Substitutions in a minibinder against a DUF1653 domain-containing protein

The target was the DUF1653 domain-containing protein from Faecalibaculum rodentium.

Target sequence: MSCIGFDTLHIGGQYRHFKGDVYTVIGAANDVDDMNSPLVVYMDASGILWARRLSDFMSEVDREKYPDADQDTRFKYIGERVEAV

Starting binder sequence: MSDRLYNLTHRAPVPTDDVEEAREILAEILENALGAPVEIIEAEIVGENRAEVSATITAGPRFRFDLEPD

In silico complex, binder last:
Amino acid sequence: MSCIGFDTLHIGGQYRHFKGDVYTVIGAANDVDDMNSPLVVYMDASGILWARRLSDFMSEVDREKYPDADQDTRFKYIGERVEAV
Amino acid sequence: MSDRLYNLTHRAPVPTDDVEEAREILAEILENALGAPVEIIEAEIVGENRAEVSATITAGPRFRFDLEPD
């Protein structure tokens, strides 16, 4: 049984942040002392790894702050990594 | 503070049905991405040419938290 909803997160997939940058999801993580705090680990174009809470990663854009956003979610799945083929 | 331990679940294709070989392959991939050694806790074949590993990792020079999410 997974403690994190891995079936809804495309591990290995590319996601576009609503401000335009593209990231690759490496995996999901949690603090060893806090099983209820799942994180998404993702990589930017420079190879730096970042972590963000899963609920925040999967959340929607605040349309009051960003009415011009081209996508409804803060990170939008845009496909698998093309380099693998 | 920078020594916090995390459990990472990583899933990826591997060219093997042998769980011990898959563990070694994915450990090397994760160590390269993180820039630090990883300890594989569990490895499992989850499909044809696919494996999942659980690893204990720490934050390092190539792993940062998003401090100001937008």

All structures and effects on binding were computed with a model rather than measured.

Trial 1 combined L5→F/L8→F/F63→W/D66→S, and binding was expected to fall far below that of the starting design, the initial running best. Binder L5 had rested against target V32, L8 against target G27 and V41, and F63 against target V41, L49 and A51. Binder D66 had formed a salt bridge with target R52 and a hydrogen bond with target Y42. The variant could not be placed reliably. Crowding by three enlarged strand residues and loss of the charge pair were both plausible causes.

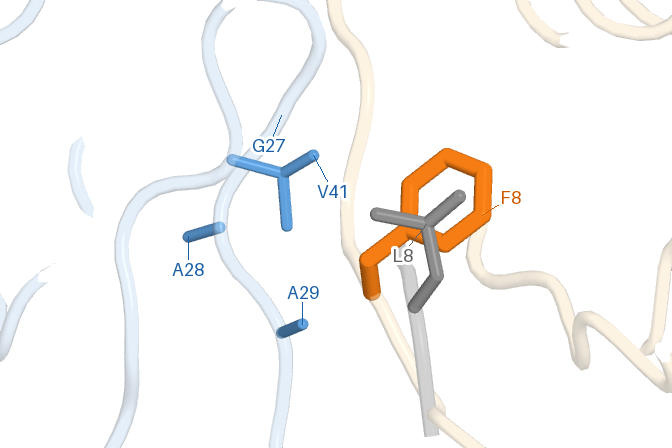
Binder L8→F near target G27, A28, A29 and V41, with the old side chain gray, the new one orange and target residues blue. These views use one predicted model apiece and draw its polar contacts as dashes; the description keeps to bonds found in a majority of the models.

In trial 2, the predicted affinity of L34→D/R64→A/D66→F trailed that of the running best by a wide margin. Binder L34, on the first helix, had contacted target L49, and binder R64, on the fourth strand, had lain along target I48 and W50. No dependable complex emerged. The substitutions put a charge at a hydrophobic contact, cut short the arginine and removed the acid facing target R52, any of which might have hurt.

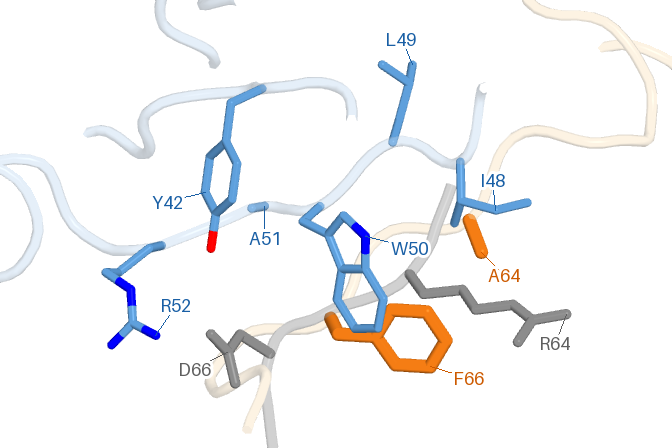
Binder R64→A/D66→F with target Y42, I48, L49, W50, A51 and R52.

With D70→T, in trial 3, the binder ranked alongside the running best in predicted binding. The terminal aspartate had made a salt bridge with target K19 and a backbone hydrogen bond to target R74, whereas threonine held no lasting contact. Those interactions apparently contributed little in this design, as is common at a flexible chain end. D70 was retained.

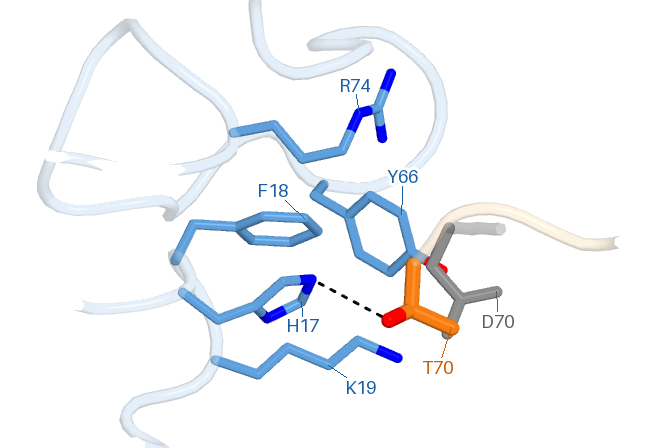
Binder D70→T with target H17, F18, K19, Y66 and R74.

In trial 4, L8→A/A12→V/A59→P/L67→P was modelled as an affinity-reducing change. Of these binder residues, only L8 had consistently touched the target, at G27 and V41. The variant's placement was uncertain. Losing the leucine's packing was a reasonable explanation, although the other substitutions could have disturbed the binder's fold.

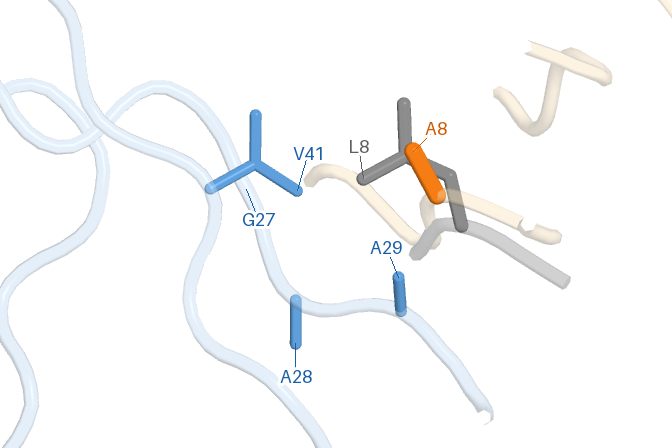
Binder L8→A with target G27, A28, A29 and V41.

R11→F, in trial 5, seemed from the prediction to diminish affinity. Binder R11, on the first strand, had leaned against target F6 and I11. Although phenylalanine might have seemed suited to those nonpolar neighbours, the model found no convincing arrangement. A rigid, wholly nonpolar side chain may have fitted this position poorly.

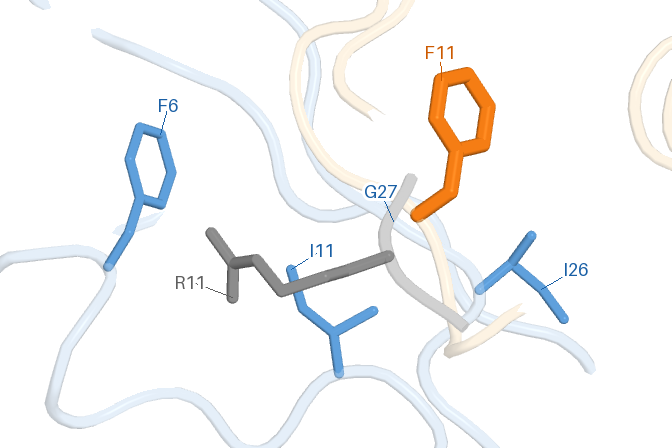
Binder R11→F with target F6, I11, I26 and G27.

When Y6→Q was applied in trial 6, binding was predicted to go down. Binder Y6, also on the first strand, had covered target N30, D31 and L39. The new contacts could not be read with confidence, but glutamine probably lacked the broad packing surface of the ring.

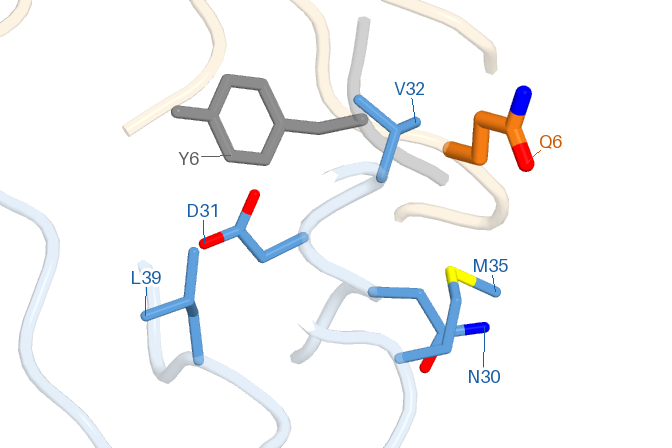
Binder Y6→Q with target N30, D31, V32, M35 and L39.

Once T9→F was introduced in trial 7, binding was expected to increase relative to the running best. Binder T9 had offered only a backbone hydrogen bond to target A28. Phenylalanine kept that strand pairing and also reached target I11, suggesting that it covered hydrophobic surface beyond threonine's reach. This variant became the running best.

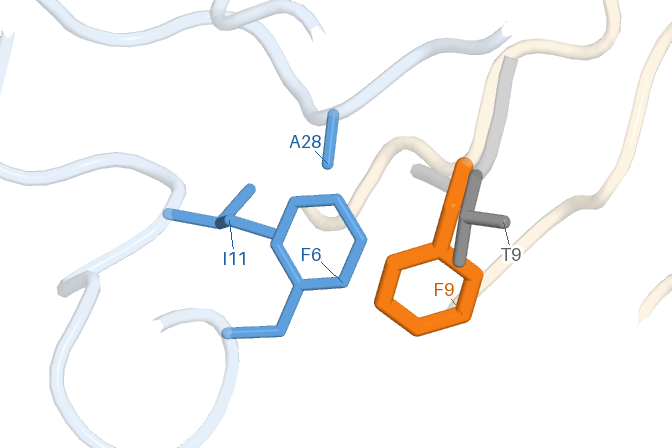
Binder T9→F with target F6, I11 and A28.

In trial 8, the computed affinity of L5→R/H10→W/F65→E/L67→P exceeded that of the running best. Binder R5 preserved leucine's backbone hydrogen bond and packing with target V32. Binder W10 stayed against target I26 but lost histidine's hydrogen bond to its backbone. Binder E65 only grazed target A51, where phenylalanine had packed, and P67 exchanged faint contacts with target A51 and R53 for one with W50.

Elsewhere, binder F63 gained contact with target W50 and binder D70 with target K19, while binder F9 left target I11. These mixed changes did not clearly explain the gain or single out a substitution. All four were carried forward.

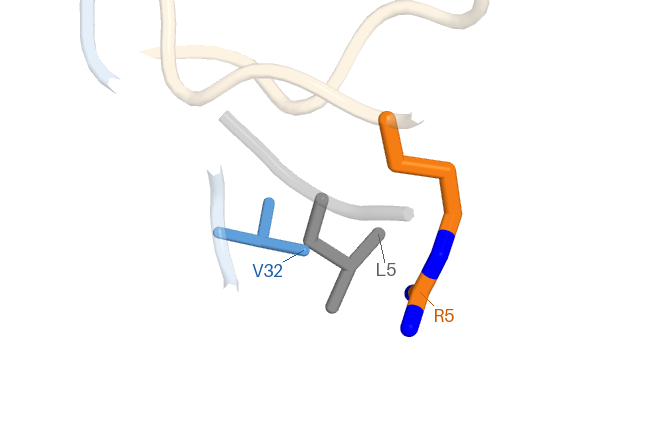
Binder L5→R with target V32.

With P61→W, in trial 9, the binder ranked far below the running best in predicted binding. Binder P61, in the loop before the fourth strand, had only brushed target I48, and the variant had no reliable bound structure. Proline's value may have lain in shaping the loop so that binder R62 and R64 could pair with the target backbone.

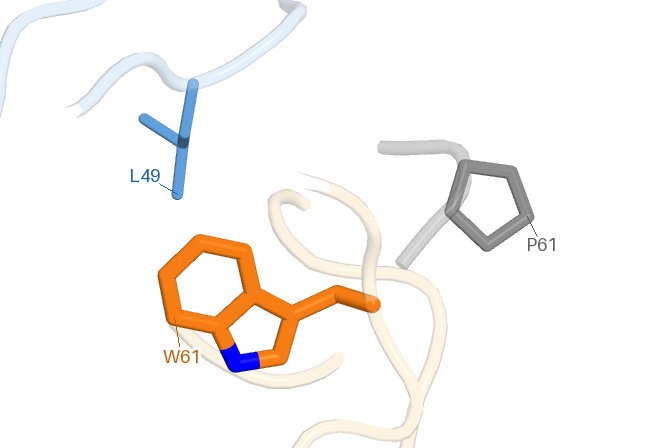
Binder P61→W, laid onto the earlier design's pose, near target L49.

In trial 10, F63→I was an affinity-reducing change in the modelled complex. The phenylalanine on the binder's fourth strand had spanned target V41, L49, W50 and A51, whereas isoleucine reached only L49 and W50. Binder R62 also lost contact with target I48, although binder W10 gained a hydrogen bond to the backbone of target I26. The smaller, branched side chain appeared to underfill the hydrophobic patch.

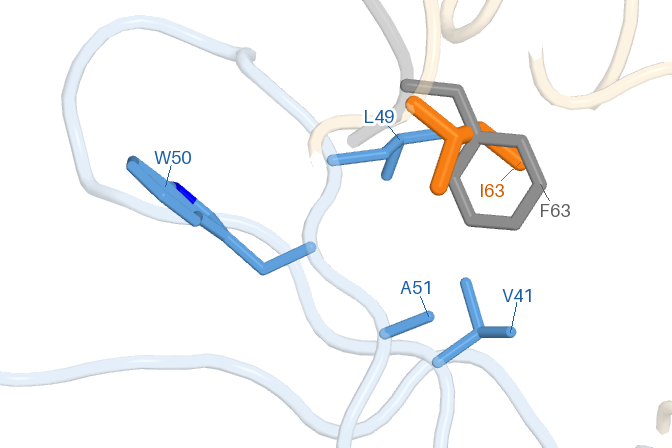
Binder F63→I with target V41, L49, W50 and A51.

A33→L, in trial 11, seemed to leave predicted affinity intact. Alanine on the binder's first helix had skimmed target G47 and L49, and leucine made similarly light contact with target M43. Trading one marginal contact for another apparently added little, and the running best was unchanged.

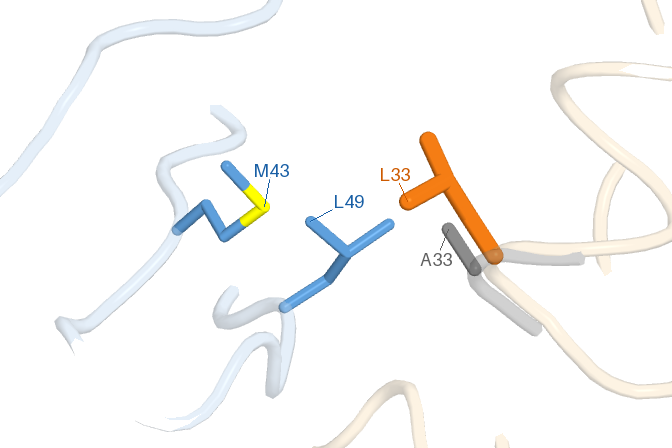
Binder A33→L with target M43 and L49.

When L26→R/A33→L/P67→L was applied in trial 12, computed binding went up. Binder position 26, previously without a steady partner, now hydrogen-bonded through arginine to the backbone of target V85, and binder L33 settled against that same valine. Binder L67 made no persistent contact. Binder P13 gained target A84, while binder Y6 and W10 lost their packing with target N30 and I26, respectively. The helix seemed to have engaged the target's C-terminal tail. A33→L alone had been neutral, so any benefit from it presumably depended on its companions. The triple variant became the running best.

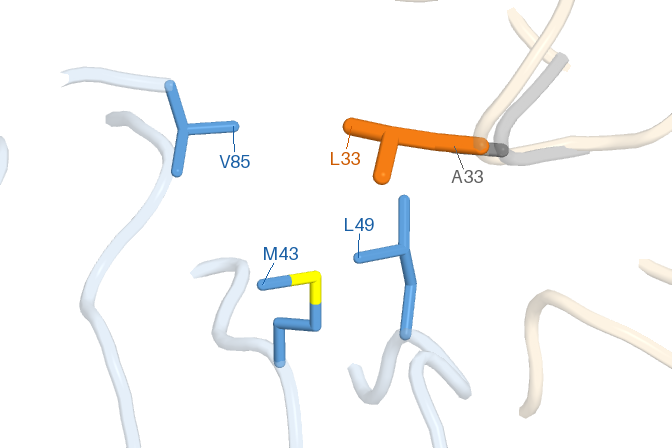
Binder A33→L with target M43, L49 and V85.

Once L67→P restored the proline in trial 13, binding was expected to increase over the running best. Neither residue at this loop position held a steady target contact, but binder F9, R11 and E52 all gained contact with target F6. The effect was probably indirect, perhaps through a stiffer loop. It also suggested that the preceding gain had come from L26→R, alone or with A33→L. P67 was carried forward.

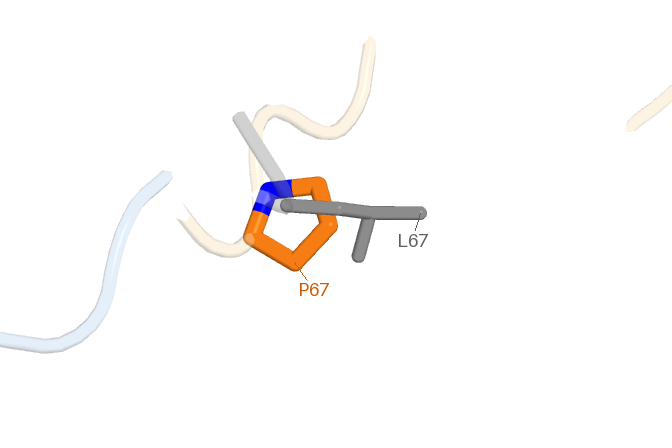
Binder L67→P, with no target residue close enough to be drawn.

In trial 14, the predicted affinity of F9→T fell far short of the running best. Binder F9 had by now nestled among target M1, C3 and F6. Threonine kept the backbone hydrogen bond to target A28 but none of that packing. Binder N7 also lost a hydrogen bond to target N30 and contact with target V32, and binder R11 no longer lay against target F6. Together with trial 7, this argued that the ring supplied hydrophobic contact that strand pairing alone could not replace.

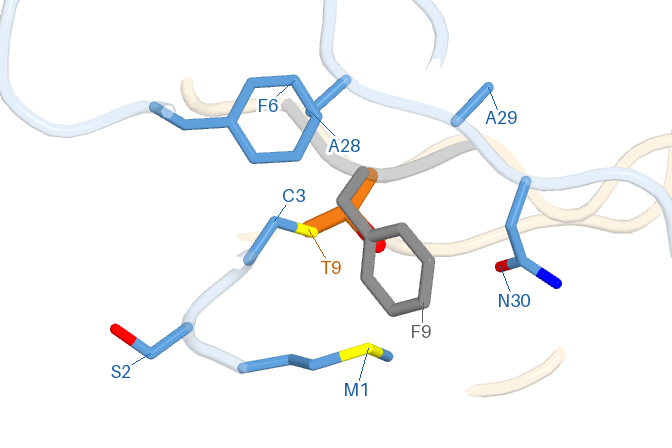
Binder F9→T with target M1, S2, C3, F6, A28, A29 and N30.

With P61→L, in trial 15, the binder was predicted to rank far below the running best. Proline had again made only glancing contact with target I48, and the variant could not be positioned with confidence. Both an aromatic and an aliphatic replacement had now fared badly, consistent with a need for proline's backbone constraint or a lack of room for larger residues.

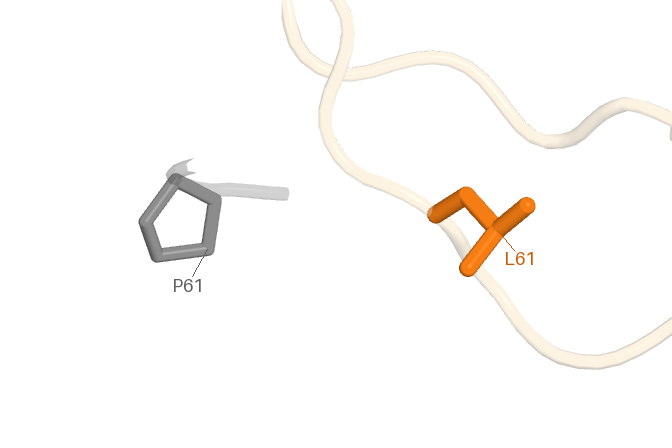
Binder L61 from P61→L, laid onto the earlier design's pose, with no target residue close enough to be drawn.

In trial 16, L34→F was computed to be a strongly affinity-reducing change. Leucine on the binder's helix had just reached target L49, whereas phenylalanine pressed against both V41 and L49. Binder F9 gained packing with target A28, and binder P13 lost target A84. The contacts did not explain so large a drop, though the ring may have strained the fit of the helix.

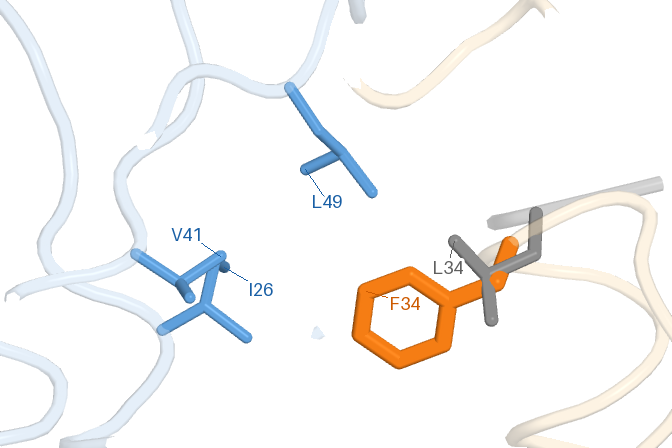
Binder L34→F with target I26, V41 and L49.

L8→V, in trial 17, seemed to diminish modelled affinity sharply. Valine kept leucine's contact with target V41 but touched target A29 in place of G27. Binder N7, F9 and P13 lost contact with target V32, C3 and A84, respectively. The shorter, β-branched side chain may have altered how the whole first strand was seated.

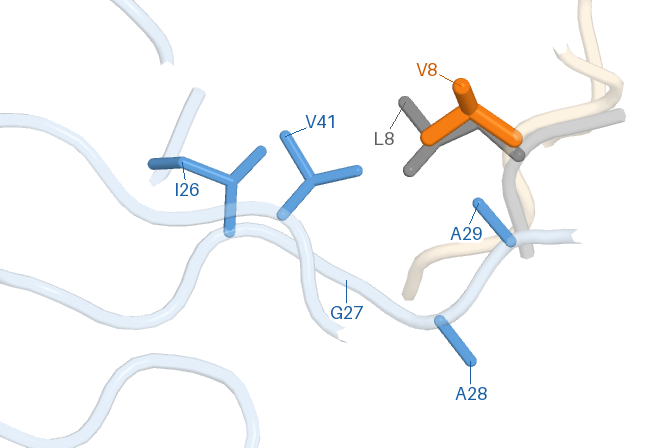
Binder L8→V with target I26, G27, A28, A29 and V41.

When R11→H was applied in trial 18, predicted binding stayed about flat. Binder R11 had contacted target F6 and I11, hydrogen-bonded to the F6 backbone and formed a salt bridge with target D7. Histidine kept only the I11 contact, and binder N7, F9 and E42 lost contact with target V32, F6 and M1, respectively. Why these losses cost so little was unclear, but the salt bridge appeared dispensable. Set beside R11→F in an earlier background, the result hinted at a preference for a polar side chain. R11 was retained.

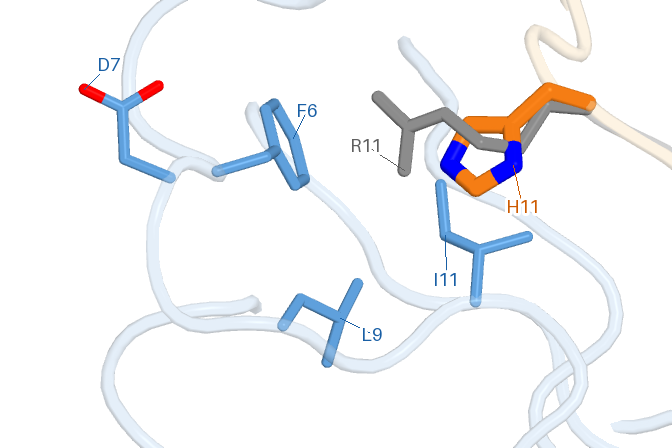
Binder R11→H with target F6, D7, L9 and I11.

The best design overall was that of trial 13. It carried L5→R/T9→F/H10→W/L26→R/A33→L/F65→E/L67→P and was predicted to bind far better than the starting design, with a confidently modelled interface.

Final binder sequence: MSDRRYNLFWRAPVPTDDVEEAREIRAEILENLLGAPVEIIEAEIVGENRAEVSATITAGPRFREDPEPD

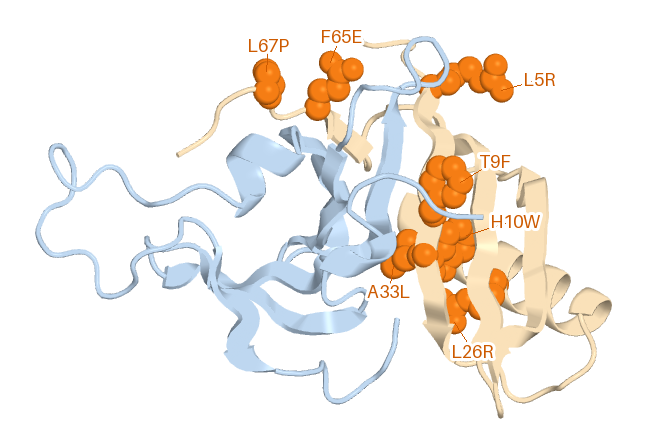
The final complex, with the target pale blue, the binder pale orange and side chains that differ from the start as orange spheres.

The predictions favored a binder that paired two strands with the target's backbone: binder positions 5, 7 and 9 with target V32, N30 and A28, and binder positions 62, 64 and 66 with target L49 and A51. On that frame, they favored hydrophobic side chains of closely matched size. These were phenylalanine at 9 against the target's N-terminal M1, C3 and F6, leucine at 8 against target G27 and V41, tyrosine at 6 against target L39, and phenylalanine at 63 across target V41, L49, W50 and A51. Prolines at binder positions 61 and 67 were preferred despite little direct contact, as was the pair R26 and L33 beside target V85.

Salt bridges from binder positions 11 and 70 appeared to matter less in the designs where they were tested. The changes to avoid in the binder, according to the predictions, were smaller side chains at 6, 8, 9 or 63, phenylalanine at 11 or 34, and bulky replacements for P61.